Student: The target is a recombinase domain-containing protein from Phreatobacter, possibly just one domain of it, and the binder is a nanobody.

Target sequence: MTSGKARDDNEMARALFDGFVDAILPVIRDYLAHGTRDHAAIAEAFNARGIPCWGRERWIATDIRMVLSHGQTRQQASTR

Starting nanobody: EVQLVESGGGLVQAGDSLRLSCTASGRTSSIRVMAWFRQAPGKEREFVSVILLWASVSDYADSVRGRFSISADSAKNTVYLQMNSLKPEDTAVYYCAVFNRLFSSGTISADDVDHWGQGTQVTVSS

The two are predicted to dock like this:
Amino acid sequence: MTSGKARDDNEMARALFDGFVDAILPVIRDYLAHGTRDHAAIAEAFNARGIPCWGRERWIATDIRMVLSHGQTRQQASTR
Amino acid sequence: EVQLVESGGGLVQAGDSLRLSCTASGRTSSIRVMAWFRQAPGKEREFVSVILLWASVSDYADSVRGRFSISADSAKNTVYLQMNSLKPEDTAVYYCAVFNRLFSSGTISADDVDHWGQGTQVTVSS
Repeated sequence: MTSGKARDDNEMARALFDGFVDAILPVIRDYLAHGTRDHAAIAEAFNARGIPCWGRERWIATDIRMVLSHGQTRQQASTR
Repeated sequence: EVQLVESGGGLVQAGDSLRLSCTASGRTSSIRVMAWFRQAPGKEREFVSVILLWASVSDYADSVRGRFSISADSAKNTVYLQMNSLKPEDTAVYYCAVFNRLFSSGTISADDVDHWGQGTQVTVSS
């Protein structure tokens, strides 16, 4: 294992997570827009569809909130 | 109970292209991430490229960025590595790897791989 000065494993994992969040946020927002505002209900819908959760076997409400919070932070950082 | 079959390796000259394939079979429904690692003679196995299957999000080691491209056909449980502008330094055994979970930590480590393929030799002569 080596992590040179160009890019280390922590940076890559963060970039992959950010990309995952960017891919999943529109799906969450679609549920919110169509009246499913309970985060636990969204999580169960994701589980029924087989959408993989980051780091966990199944989605729970906390995971939905984490993605929404992280996505808001990323969206603000990229808006100039 | 997951089996990985790599193909596409061979002997080529510097500047040539190769396309590697890796097909997963068996209990594939839990597969979340597929990756390529490589091991040159006398060196440790090193990360090459990764793809998150559901999101189709990918990344690369800096040594191959811009030359290699990873893609997936999820209907076939197959990942591809297109290797362009090959250099003698790319000579290695290339291993397909599977992770059953999206990462919980910030690292992509060989120690976290759930299944390895047998490897396919790529040799690039100058």

Where is the site?

Tutor: It spans helical target residues from N10 to V27, with loop residues A6, D9 and I51 to G55. Numbering runs sequentially along each chain, not by an antibody scheme. All structures and outcomes here are computed predictions, untested by experiment. Each candidate makes one replacement in the incumbent, the best binder so far.

Student: Is binding lost with R to M at position 101?

Tutor: Yes, predicted binding declines. In CDR3, R101 forms a salt bridge with target E57. Methionine is long but uncharged and nonpolar, and the candidate has no reliable modelled placement. Losing a polar group here may be the cost.

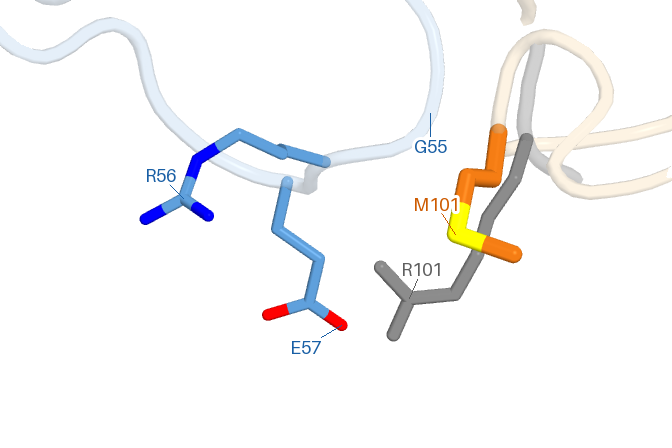
R to M at position 101 near target G55, R56 and E57, with the old side chain gray, the new one orange and target residues blue. Each close-up shows one of several predicted models, with close polar atoms joined by dashes; the text follows the consensus of the predictions, so the two can differ.

Student: Does S to R at position 56 make the binder stick better?

Tutor: Yes, predicted binding improves greatly, and this becomes the incumbent. Neither serine nor arginine at this CDR2 position holds a lasting contact with the target. Nearby, binder W54 gains a contact with target F20, but the contacts don't really explain so large a gain.

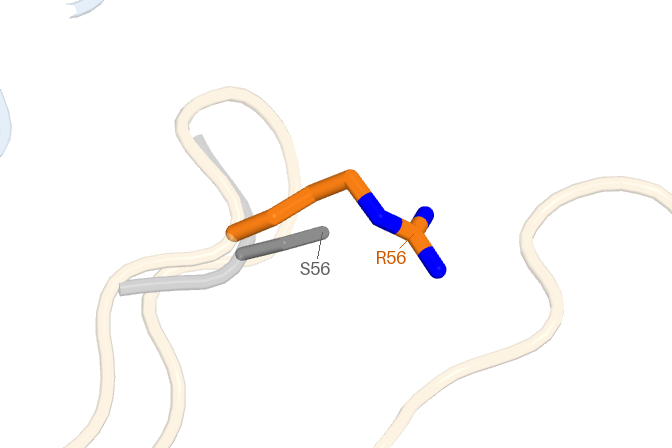
S to R at position 56, with no target residue close enough to draw.

Student: Is D to L at position 59 predicted to improve on the incumbent?

Tutor: No, it is a large step backward. In the incumbent, D59 of CDR2 pairs with target R7 and rests against target M12. With leucine, the binding arrangement becomes uncertain. Leucine might suit the methionine, but it cannot form the salt bridge, which plausibly matters more.

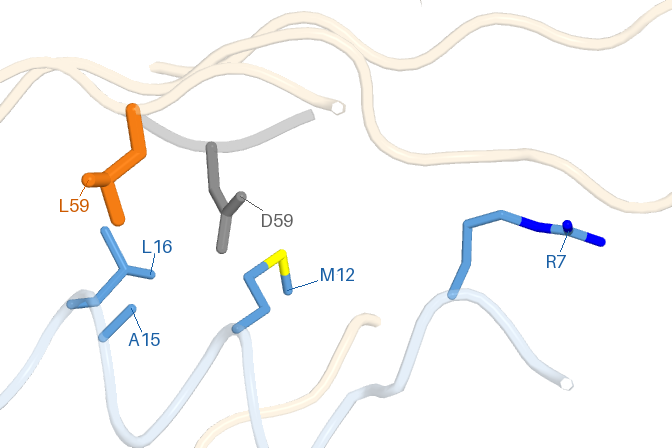
D to L at position 59, with target R7, M12, A15 and L16.

Student: Does F to S at position 103 reduce affinity?

Tutor: No, predicted affinity stays about the same, so the incumbent stands. F103 in CDR3 has a backbone hydrogen bond with target W54, whereas serine only grazes target W54 and G55. Binder I108 gains target L16, while binder W54 and L102 lose F20, and L102 also loses P52. The aromatic ring seems dispensable.

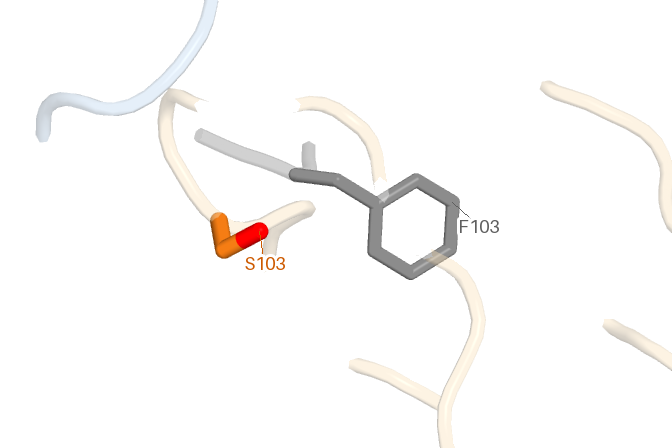
F to S at position 103, with no target residue near enough to show.

Student: Does G to R at position 106 improve recognition of the target?

Tutor: No, predicted recognition is essentially unaffected, and glycine stays. This CDR3 glycine brushes target D9 and A13. Arginine could in principle pair with D9, but finds no consistent partner. Binder F103 gains a backbone hydrogen bond with target G55, to no evident benefit.

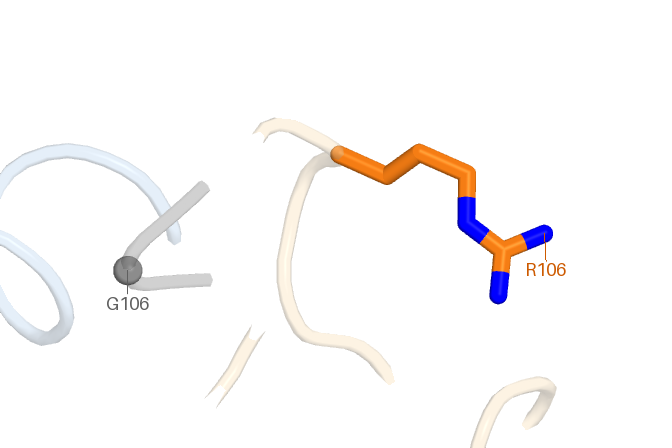
G to R at position 106, with the old binder laid onto the new pose and no target residue close enough to draw.

Student: Is binding lost with L to P at position 102?

Tutor: Yes, predicted binding declines sharply. L102 in CDR3 nestles against target F20, P52, C53 and W54, and its backbone hydrogen-bonds to that of G55. Proline instead lies against target G55, R56 and E57, and binder W54 loses F20. Proline lacks both leucine's reach and a backbone NH, so lost packing and lost hydrogen bonding may each contribute.

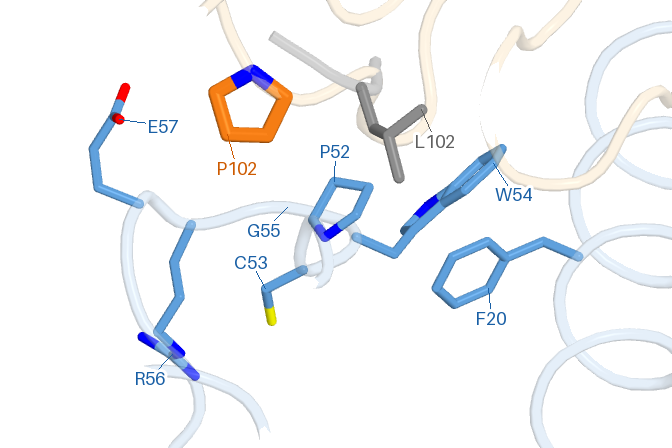
L to P at position 102, with target F20 and P52 through E57.

Student: Does T to D at position 107 give a tighter grip?

Tutor: No, predicted binding stays roughly where it is, and threonine is kept. Both residues at this CDR3 position touch target D9, though aspartate brings like charges close together. Binder D59 also picks up target L16. Water may screen the repulsion, or the added contact may offset it.

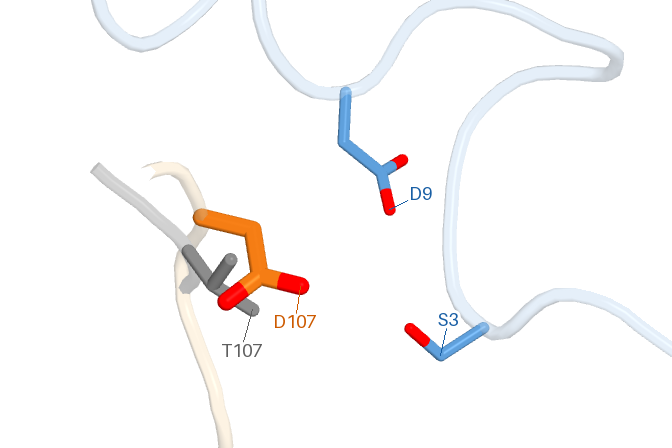
T to D at position 107, with target S3 and D9.

Student: Is V to T at position 57 expected to beat the incumbent?

Tutor: No, they are roughly equal, so valine stays. V57 in CDR2 lies against target L16 and G19, while threonine keeps only G19. Binder D59 gains L16 and binder W54 loses F20. Threonine has nearly valine's shape, which probably lets it fit against the helix despite its hydroxyl.

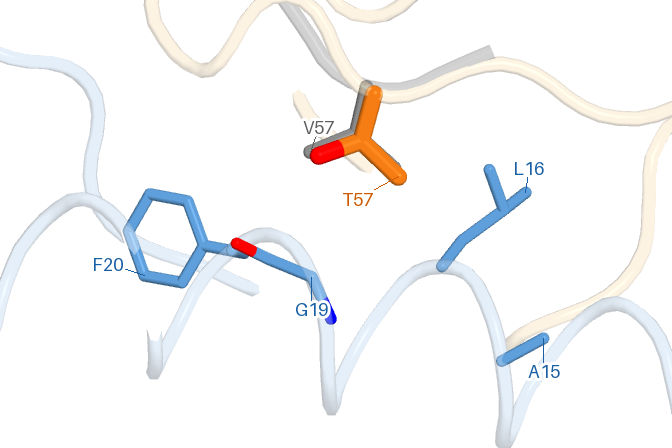
V to T at position 57, with target A15, L16, G19 and F20.

Student: Does V to F at position 57 reduce affinity?

Tutor: Yes, predicted affinity falls steeply. Valine's fit against target L16 and G19 gives way to a complex that cannot be modelled with confidence. Glycine has no side chain, so the helix can come very close here. With threonine tolerated, the likely problem is the ring's size.

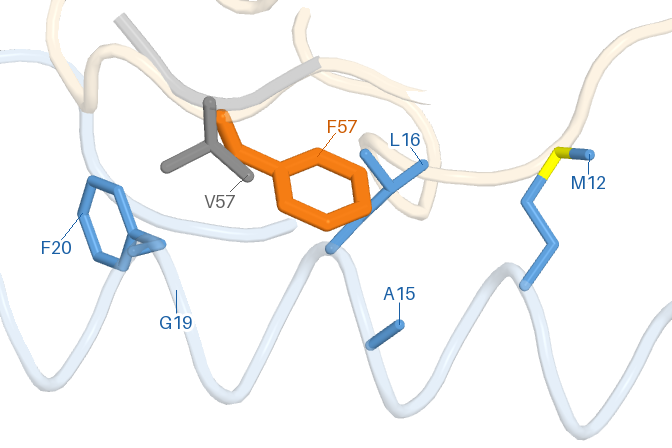
V to F at position 57, with the variant laid onto the earlier design's pose beside target M12, A15, L16, G19 and F20.

Student: Does S to I at position 104 improve recognition?

Tutor: Yes, predicted recognition improves, and this is the new incumbent, carrying R56 with it. The CDR3 serine only skims target G55, but isoleucine settles against target A13, L16 and W54. Binder D59 gains L16, and binder F103 trades its hydrogen bond with target W54 for contact with G55. Covering that nonpolar patch with a branched hydrocarbon probably supplies the gain.

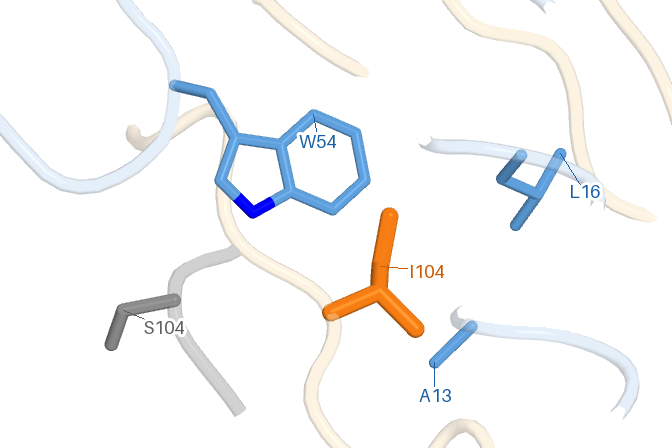
S to I at position 104, with the old binder laid onto the new pose beside target A13, L16 and W54.

Student: Is binding lost with I to R at position 104?

Tutor: Yes, predicted binding declines. Arginine leaves target A13, L16 and W54 and merely brushes G55. Binder R101 swaps a hydrogen bond to target G55 for the E57 salt bridge, L102 regains C53, F103 exchanges G55 for its bond with W54, and I108 loses M12. Like serine, arginine is presumably too polar for the patch.

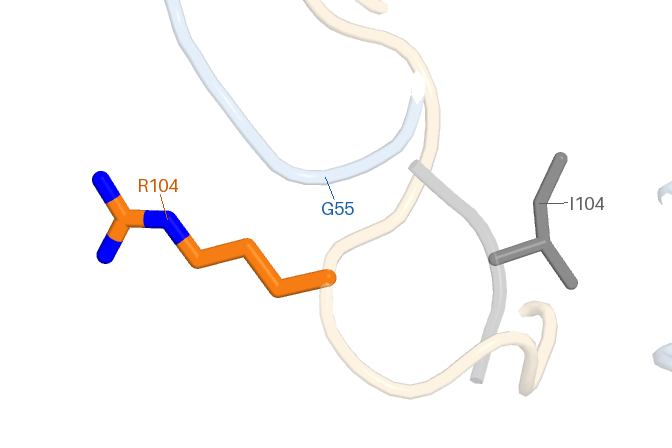
I to R at position 104, with the old binder laid onto the new pose beside target G55.

Student: Does I to Y at position 108 make the binder hold on better?

Tutor: No, it makes predicted binding worse. I108 in CDR3 touches target M12, while tyrosine meets L16 instead. Binder R101 and L102 lose their hydrogen bonds to target G55, and I104 loses A13. The larger ring appears to unsettle the rest of the loop.

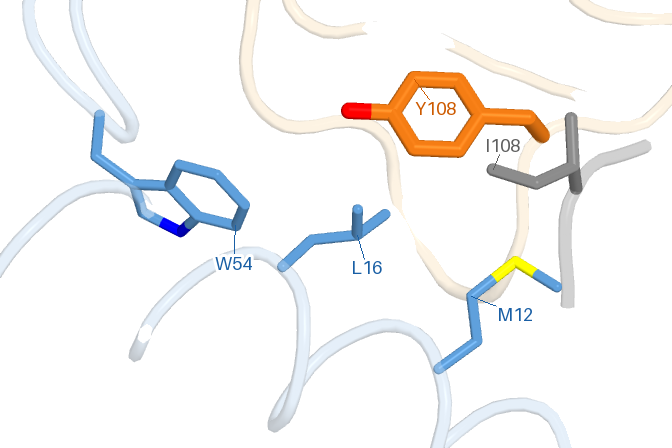
I to Y at position 108, with target M12, L16 and W54.

Student: Is R to Q at position 101 predicted to be an improvement?

Tutor: No, it is roughly equal, and arginine stays. In this incumbent, R101 hydrogen-bonds to the backbone of target G55, which glutamine only grazes. A positive charge therefore seems unnecessary here. Glutamine's polarity may explain why it fares better than methionine, though the two are compared with different incumbents.

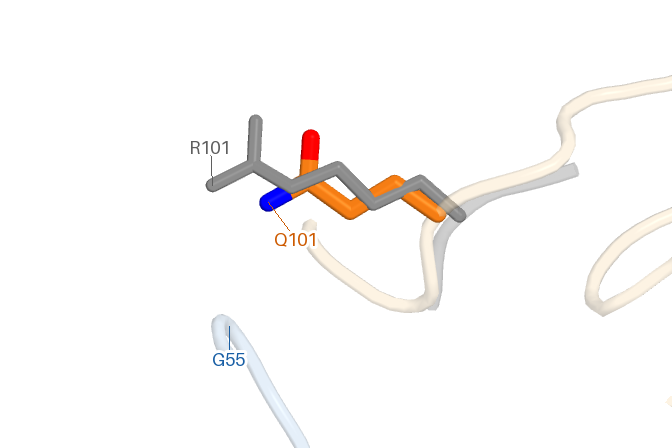
R to Q at position 101, with target G55.

Student: Does W to F at the binder's position 54 reduce affinity?

Tutor: Yes, it reduces predicted affinity. This CDR2 tryptophan spans target F20, A23, I24, V27, I51 and P52. Phenylalanine retains only I24, I51 and P52. It is still aromatic, but apparently too small to cover the nonpolar surface where helix and loop meet.

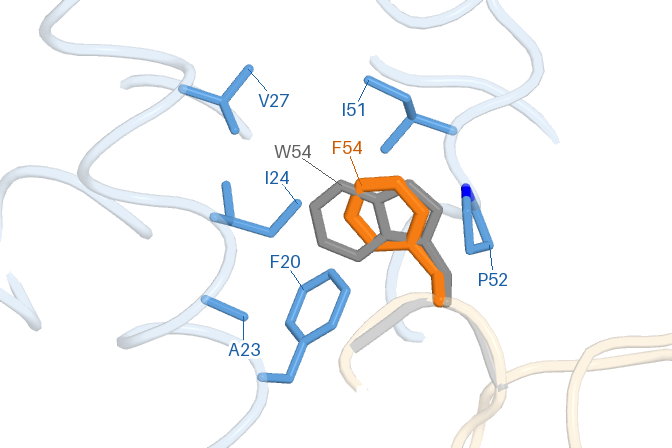
W to F at binder position 54, with target F20, A23, I24, V27, I51 and P52.

Student: Does L to F at position 52 improve recognition?

Tutor: No, predicted recognition worsens greatly. L52 in CDR2 sits against target L16, and with phenylalanine no dependable binding arrangement emerges. Both are hydrophobic, so the wider, rigid ring probably lacks room.

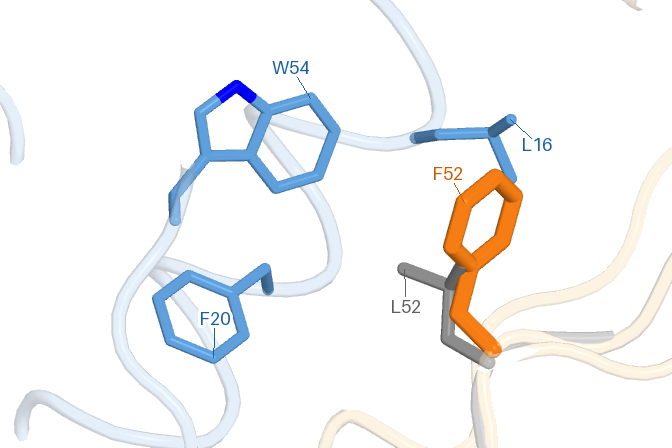
L to F at position 52, with the variant laid onto the earlier design's pose beside target L16, F20 and W54.

Student: Is binding lost with L to D at position 102?

Tutor: Yes, predicted binding drops heavily. Leucine contacts target F20, P52 and W54 and makes the backbone bond with G55, while aspartate scarcely reaches C53 and W54. Binder D59 loses L16, R101 its bond to G55, and I104 its contact with A13. Aspartate keeps the backbone NH that proline lacks, so the shared problem is probably the loss of leucine's nonpolar fit.

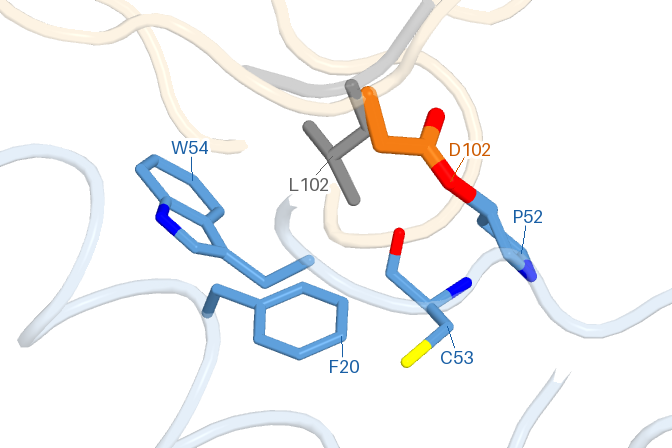
L to D at position 102, with target F20, P52, C53 and W54.

Student: Does V to F at position 50 make the binder stick better?

Tutor: No, predicted binding is much worse. V50 in CDR2 also rests against target L16, and the phenylalanine candidate cannot be placed with any certainty. As at binder positions 52 and 57, crowding against the helix is the likely cause.

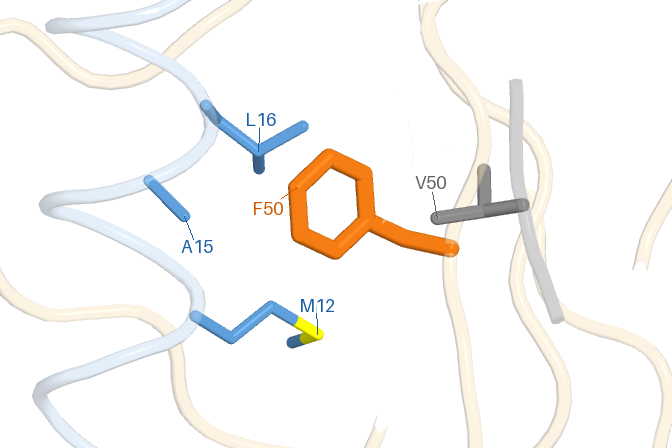
V to F at position 50, with target M12, A15 and L16.

Student: Which design is best overall?

Tutor: The incumbent with S to R at position 56 and S to I at position 104. It is predicted to bind far better than the starting nanobody, with a confidently modelled interface.

Final nanobody: EVQLVESGGGLVQAGDSLRLSCTASGRTSSIRVMAWFRQAPGKEREFVSVILLWARVSDYADSVRGRFSISADSAKNTVYLQMNSLKPEDTAVYYCAVFNRLFISGTISADDVDHWGQGTQVTVSS

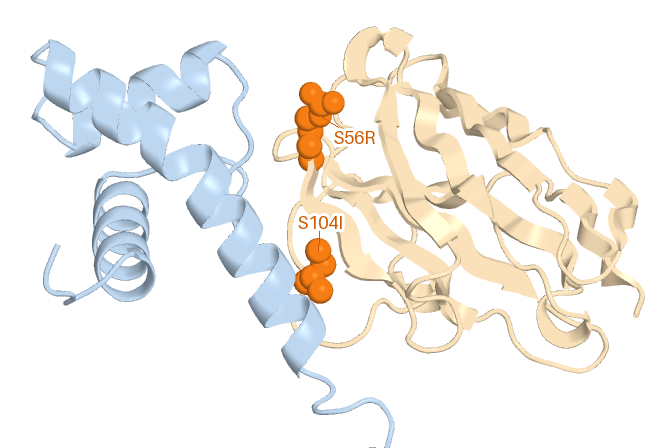
The whole final complex, with the target pale blue, the binder pale orange and side chains that differ from the start as orange spheres.

Student: What does this target want from a binder?

Tutor: The predictions favor nonpolar side chains sized to fit. Binder W54 covers the broad surface around target F20, I24 and P52, L102 lies against F20 and the loop while bonding to G55, and I104 covers target A13, L16 and W54. Around target M12 and L16, they favor compact residues: binder V50, L52, I108, and valine or threonine at 57.

They also favor aspartate at binder position 59, a polar residue at 101, and arginine at 56, although its benefit is unexplained. Positions 103, 106 and 107 tolerate the replacements tried. The predictions argue against aromatic rings at 50, 52, 57 and 108, a smaller ring at 54, leucine at 59, proline or aspartate at 102, and polar side chains at 104.